Designing a minibinder against the AbiEi antitoxin

Our target is the transcriptional regulator AbiEi, the antitoxin of a type IV toxin-antitoxin system.

Target sequence: MQLVTPNSGAHGKGSRSGFYRSAKSGEWERIARGLYFPEGALAADWDQLEASARRPEATICLVSALAYYDLTDVIPDALDVAIPRGTRAPASEGAIRWHRFDAGTFILEREDVVIPGSTQRIGIYTPERTIVDCFRLRADTGYEIPRDALKEWLRRGGKPAKLMKVAQALPRSTKPVRDALEILT

Starting binder: SNDEIMKALLRYLIAVYQLRIADLQRQMIEAERRGDEEEADRLLQQMWEANQRKNEEVKAVKKKYA

Every structure here is computed rather than measured, as is every verdict on whether a mutation strengthens, weakens or preserves binding.

We begin with Lys7Arg and Arg42Phe in the binder, and predicted binding is about the same. In the first helix, Arg7 lies against the target's Asp73 and Ile75 just as lysine does, plausibly because both are long and positively charged. Position 42, in the second helix, has no lasting target contact either way. The binder shifts on the target, but we keep the starting design.

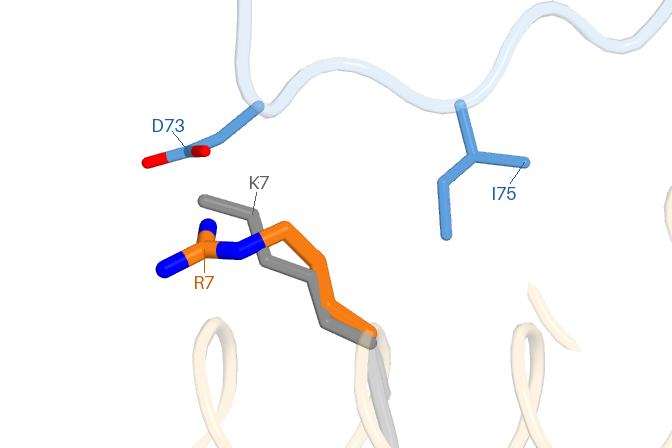
Lys7Arg beside the target's Asp73 and Ile75, with the old side chain in gray, the new one in orange and target residues in blue. Here and below, any dashes link polar atoms that lie close in one sampled model; the text goes by what most predictions agree on, which may be fewer bonds.

Next comes Lys59Pro, which is predicted to destabilize the complex severely. Lys59, in the second helix, rests against the target's Asp77 and hydrogen-bonds to the backbone of its Gly94. With proline, the binder can no longer be placed reliably. Proline cannot donate that bond and tends to disrupt helices, and either could be responsible.

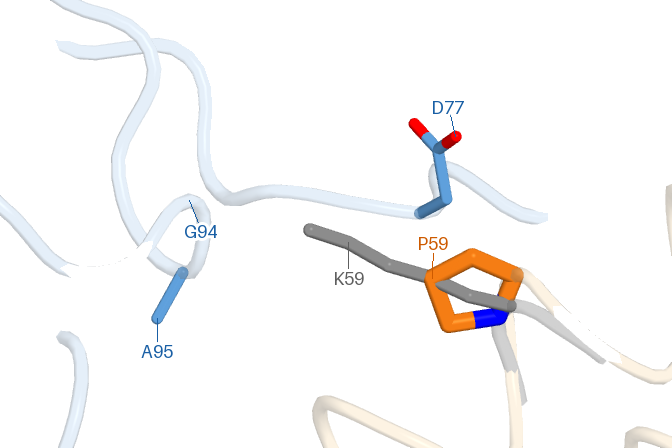
Lys59Pro with the target's Asp77, Gly94 and Ala95.

Now take Leu10Met with Gln45Lys. The predicted effect is positive. Met10 keeps leucine's contact with the target's Ile75, while position 45 trades the target's Tyr20 for Trp28, an aromatic ring that may suit lysine's long chain and positive tip.

The binder also repositions. Its Arg11 reaches the target's Ile75, its Met28 meets Phe37, and its Lys7 leaves Asp73. Its Gln25 gives up hydrogen bonds to the target backbone at Tyr36 and Gly117 and gains one at Leu42. We cannot credit either mutation alone, and both go forward in the best design so far.

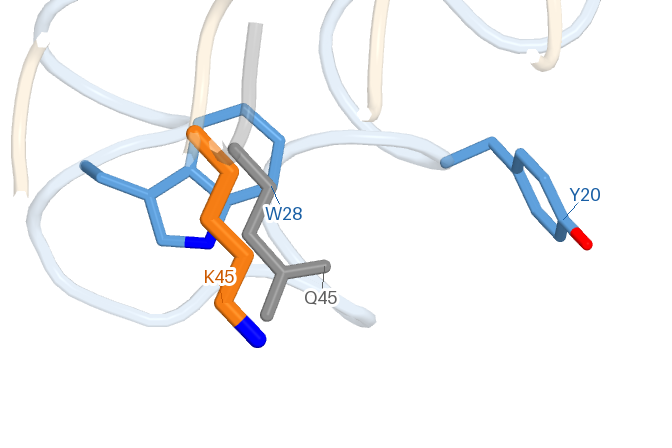
Gln45Lys with the target's Tyr20 and Trp28.

With Arg11Phe, predicted binding is much weaker, and the model finds no convincing way to dock the binder. Arg11 lies against the target's Ile75, which might seem a natural partner for phenylalanine. But that loop also carries Asp73 and Asp77, so a flexible, positive side chain may suit it better than a rigid ring.

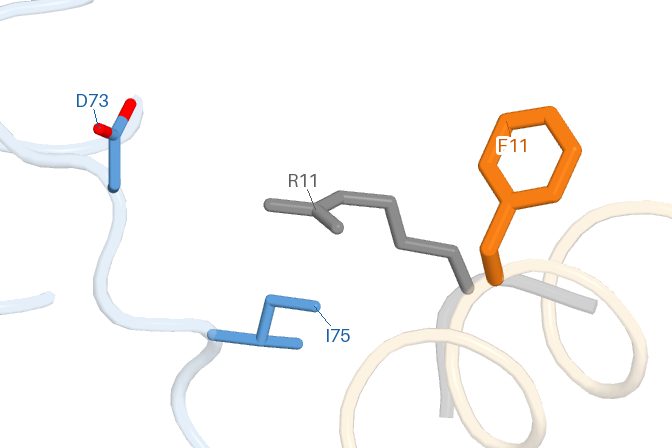
Arg11Phe overlaid on the earlier design's pose, near the target's Asp73 and Ile75.

Lys7Ala together with Asp41Gln leaves the score essentially level. Alanine only grazes the target's Ile75, where lysine makes fuller contact. Position 41 stays peripheral, brushing the target's Gly18, Phe19 and Trp28 instead of Met1, Arg16 and Trp28. The binder moves, and its Met47 loses the target's Phe37. Lysine seems dispensable at position 7, but neither mutation is adopted.

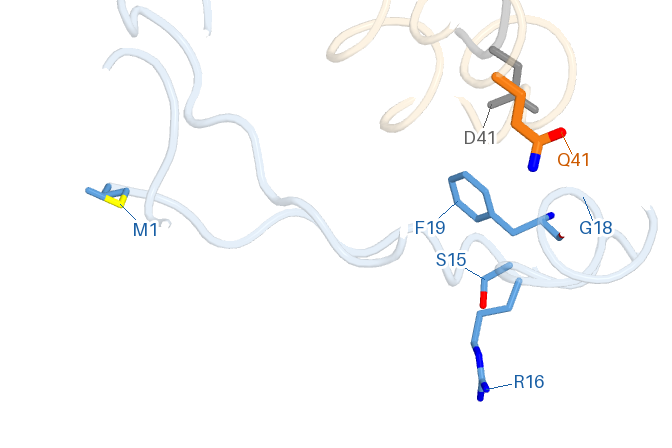
Asp41Gln with the target's Met1, Ser15, Arg16, Gly18 and Phe19.

For Leu44Ala with Lys59His, the predicted effect is strongly negative, leaving the binding mode uncertain. Leu44, in the second helix, nestles among the target's Trp28, Ala32, Phe37 and Trp46, and alanine would leave much of that hydrophobic space empty. Lys59 by now only skims the target's Asp77, Ala78 and Gly94. That makes the lost leucine the likelier cause, though the pair cannot prove it.

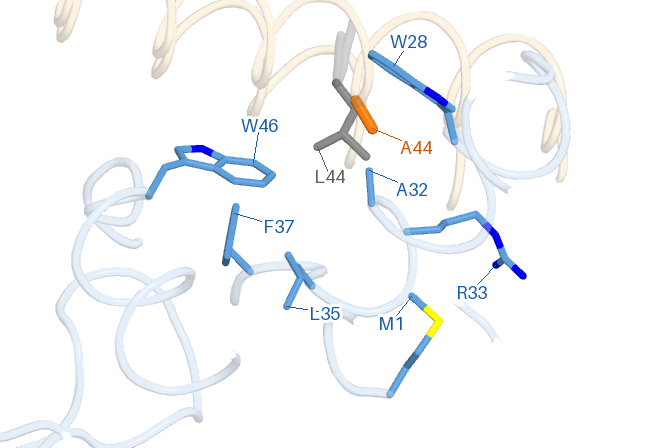
Leu44Ala with the target's Met1, Trp28, Ala32, Arg33, Leu35, Phe37 and Trp46.

Asn51Leu, on its own, is far inferior by the score, and no dependable complex emerges. The binder's Asn51 sits against the target's Trp46 and hydrogen-bonds to its Asp47. Leucine is similar in size but cannot make that bond, so it probably leaves a charged group covered and without a partner.

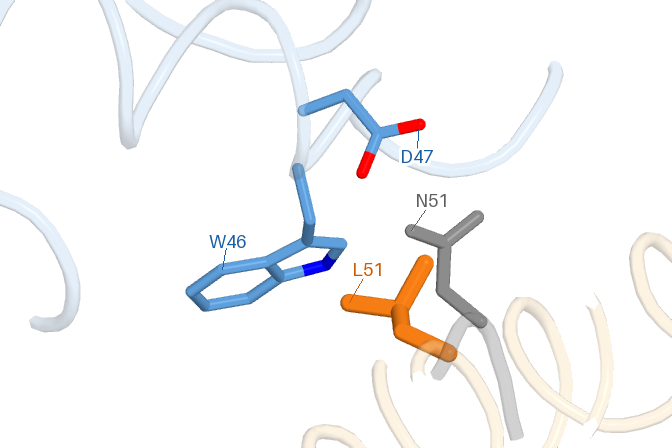
Asn51Leu with the target's Trp46 and Asp47.

Combining Arg11Tyr with Trp48Lys is predicted to destabilize the complex greatly, and the binder's placement becomes unreliable. The binder's Trp48 contacts two target tryptophans, Trp28 and Trp46, with a broad surface that lysine cannot supply. Tyrosine, meanwhile, puts another ring in place of the arginine beside the target's Ile75. Either change could be enough.

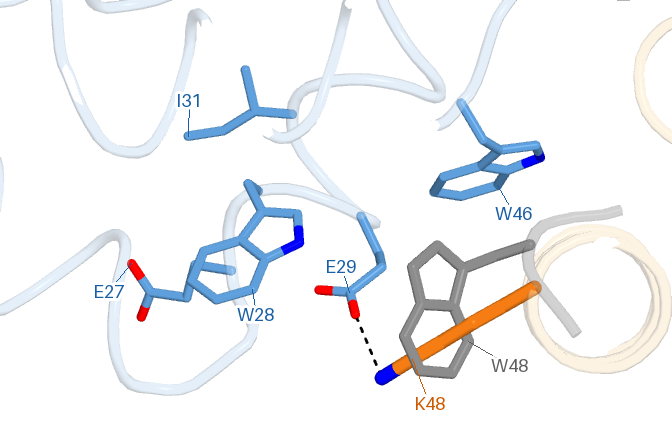
Trp48Lys with the target's Glu27, Trp28, Glu29, Ile31 and Trp46.

When we make Glu32His and Lys54Glu, predicted binding is far weaker, with no clear docking arrangement. Glu32, in the first helix, has no persistent target contact. Lys54, in the second, forms a salt bridge with the target's Asp47. Reversing its charge would turn attraction into repulsion, which is the more obvious suspect.

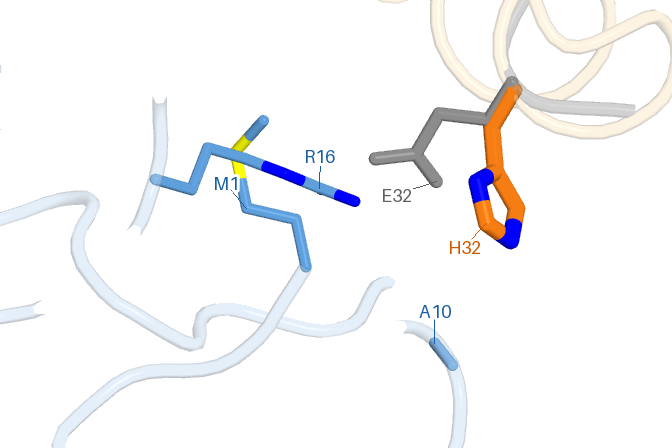
Glu32His overlaid on the earlier design's pose, near the target's Met1, Ala10 and Arg16.

The pair Met47Leu and Lys62Asn has a large negative predicted effect, and the model cannot settle on a complex. The binder's Met47 fits against the target's Phe37 and Trp46, where branched leucine may adapt less well. Its Lys62 lies along the target's Asp77 and forms a salt bridge that short, neutral asparagine cannot make. We cannot divide the loss between them.

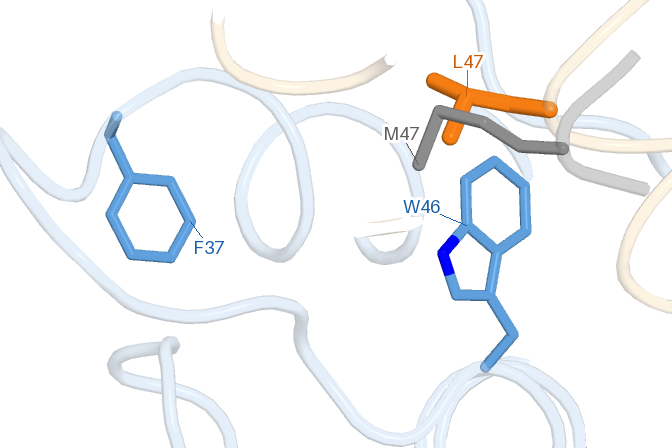
Met47Leu with the target's Phe37 and Trp46.

Ile21Phe is inferior by the score. Ile21, in the first helix, contacts the target's Ala43 and Trp46, whereas phenylalanine only brushes Ala43 and the binder shifts. Its Ala22 loses the target's Ala43, its Met47 loses Phe37, and its Gln25 swaps a backbone hydrogen bond from Leu42 to Gly117. The binder's Lys59 gains contact with the target's Asp77, evidently without compensating. The ring seems too bulky here.

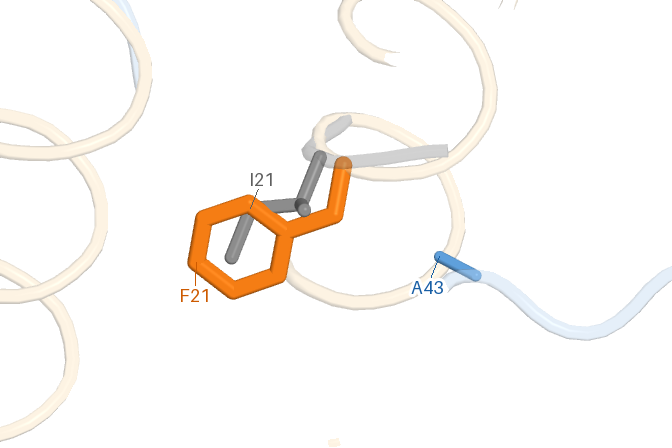
Ile21Phe near the target's Ala43, with the old binder overlaid on the new pose.

Consider Lys7Arg with Gln25His. Together they are predicted to destabilize the complex sharply, leaving no trustworthy placement. Lys7 touches the target's Ile75, and arginine there was tolerated in an earlier design, so suspicion falls on position 25. Gln25 rests on the target's Phe37 and hydrogen-bonds to the backbone of its Leu42 and Ala44. Histidine's ring probably cannot reproduce that geometry.

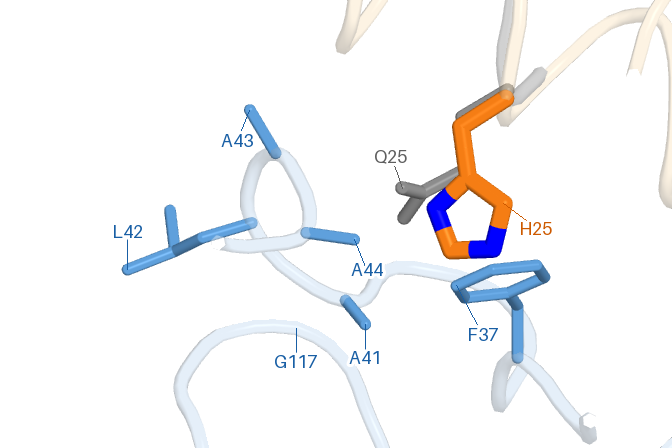
Gln25His overlaid on the earlier design's pose, with the target's Phe37, Ala41, Leu42, Ala43, Ala44 and Gly117.

Asn55Ile and Lys59Tyr make predicted binding much weaker, and the docking is again in doubt. The binder's Asn55 hydrogen-bonds to the target's Asp47 and touches its Ala95, and isoleucine cannot keep the bond. Tyrosine at position 59 also removes a positive charge near the target's Asp77. Both changes plausibly make the binder a poorer match for this acidic surface.

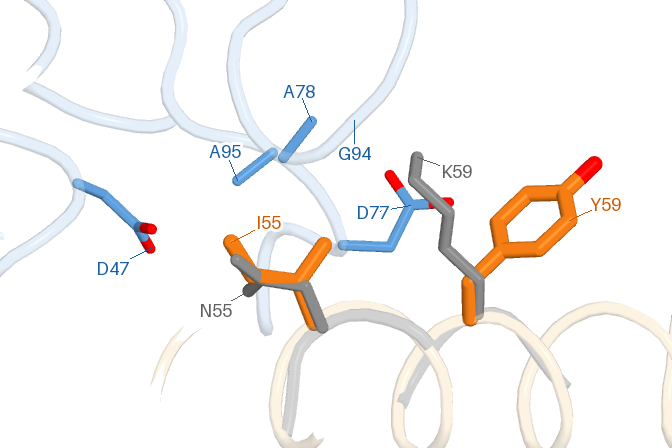
Asn55Ile and Lys59Tyr overlaid on the earlier design's pose, with the target's Asp47, Asp77, Ala78, Gly94 and Ala95.

Back in the first helix, Ile21Asn with Met28Leu is greatly inferior by the score, and no well-defined complex is predicted. Asparagine brings a polar group to where isoleucine meets the target's Ala43 and Trp46. Leucine shortens the side chain that reaches the target's Phe37. Each could loosen the hydrophobic fit, but they are not tested separately.

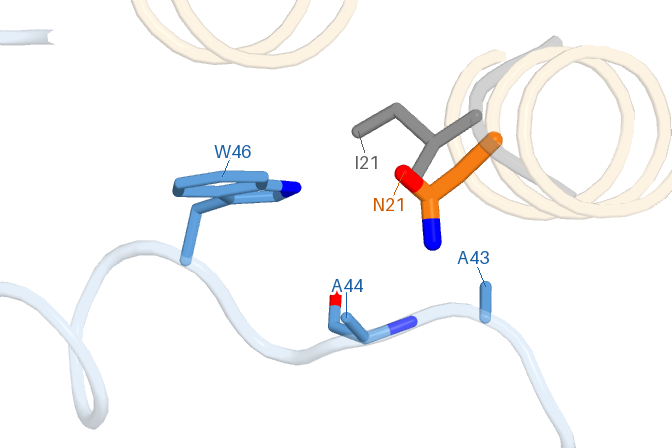
Ile21Asn overlaid on the earlier design's pose, with the target's Ala43, Ala44 and Trp46.

With Arg11His and Gln25Arg, the predicted effect is heavily negative, and the binder lacks a credible position. Histidine replaces the long, charged chain beside the target's Ile75. Arginine can donate hydrogen bonds, but it may be too long to match glutamine's bonds to the target backbone at Leu42 and Ala44. Either substitution could explain the drop.

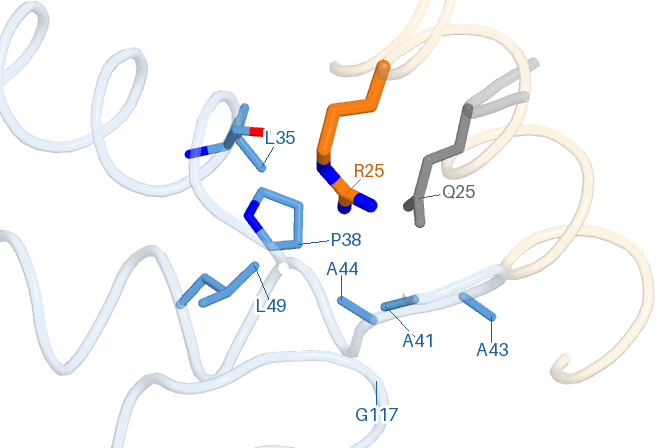
Gln25Arg with the target's Leu35, Pro38, Ala41, Ala43, Ala44, Leu49 and Gly117.

Then we have Met10Ile with Asn51Gly, where predicted binding is far weaker and the complex unresolved. Isoleucine changes the shape presented to the target's Ile75. Glycine removes the contact with the target's Trp46 and the hydrogen bond to its Asp47, and may loosen the helix. Losing that bond fits what we saw with leucine at position 51, though isoleucine may contribute.

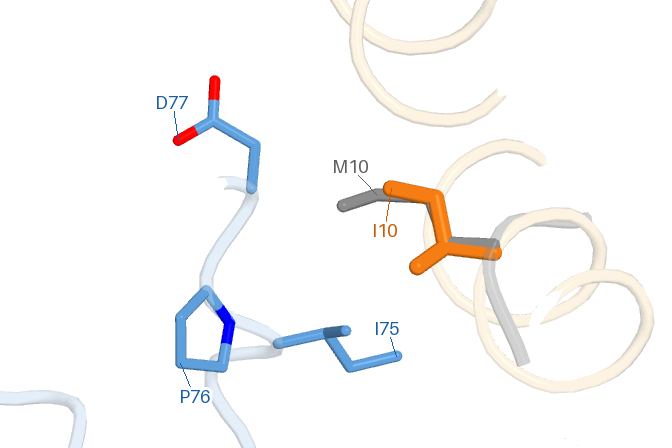
Met10Ile overlaid on the earlier design's pose, with the target's Ile75, Pro76 and Asp77.

Arg33Lys is predicted to stabilize the complex. Arg33, in the first helix, holds no stable contact with the target, while lysine forms a salt bridge with the target's Glu39. The charge is unchanged, so the gain probably comes from where lysine can place it. We carry this mutation forward in the best design so far.

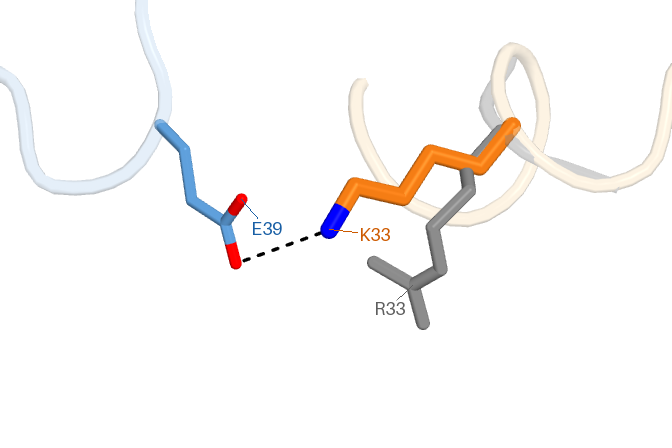
Arg33Lys with the target's Glu39.

On that background, Met28Tyr with Gln52Leu is superior by the score. Tyr28 keeps methionine's contact with the target's Phe37, now ring against ring. In the second helix, Gln52 has no regular target partner, and leucine just reaches the target's Glu93 and Gly94. Aromatic packing or leucine's preference for helices could help, but neither mutation is isolated. Both are kept.

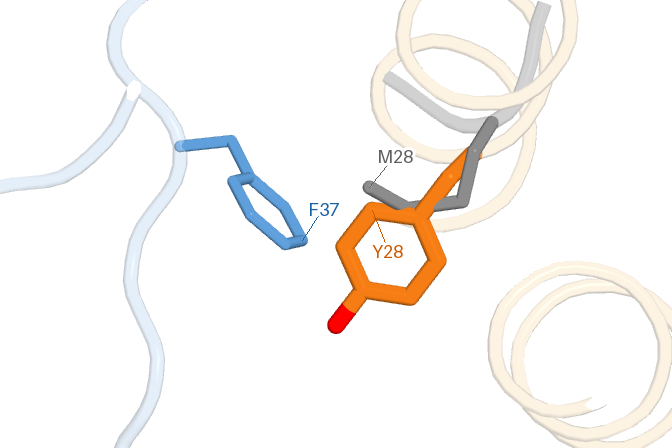
Met28Tyr with the target's Phe37.

That gives us the best design overall, carrying Leu10Met, Met28Tyr, Arg33Lys, Gln45Lys and Gln52Leu. It is far superior to the start by the score, and its interface is predicted with confidence.

Final binder: SNDEIMKALMRYLIAVYQLRIADLQRQYIEAEKRGDEEEADRLLKQMWEANLRKNEEVKAVKKKYA

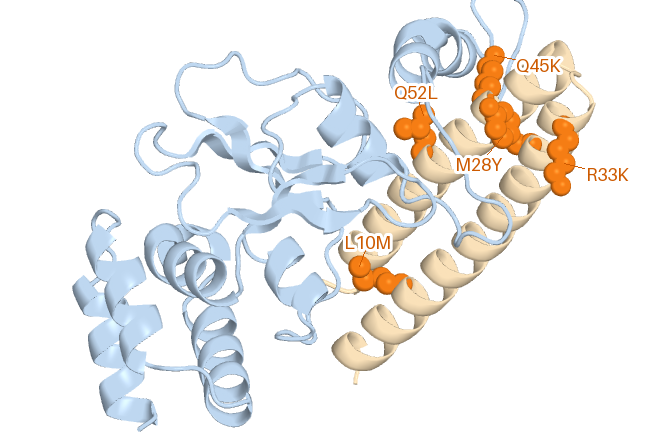
The final complex, with the target in pale blue, the binder in pale orange and side chains that differ from the start as orange spheres.

So what does this target want? The predictions favor a close hydrophobic fit to its Trp28, Phe37 and Trp46, supplied by the binder's Tyr28, Ile29, Leu44, Met47 and Trp48, with Lys45 alongside. They favor a medium-sized nonpolar residue at binder position 21, against the target's Ala43. Beside the target's Ile75, they favor the flexible Met10 and Arg11, while binder position 7 is more forgiving.

They also favor specific polar partners. The binder's Gln25 bonds to the target's loop backbone, and its Asn51, Lys54 and Asn55 engage the target's Asp47. Its Lys59 and Lys62 meet the target's Asp77, and its Lys33 pairs with the target's Glu39, although the binder's Glu30 leaves a like charge nearby.

On single-mutation evidence, the predictions argue against phenylalanine at binder positions 11 and 21, leucine at 51 and proline at 59. Less certainly, because these changes came in pairs, they argue against shrinking Leu44 or Trp48, replacing Gln25 or Asn55, and removing the positive charges that face the target's aspartates.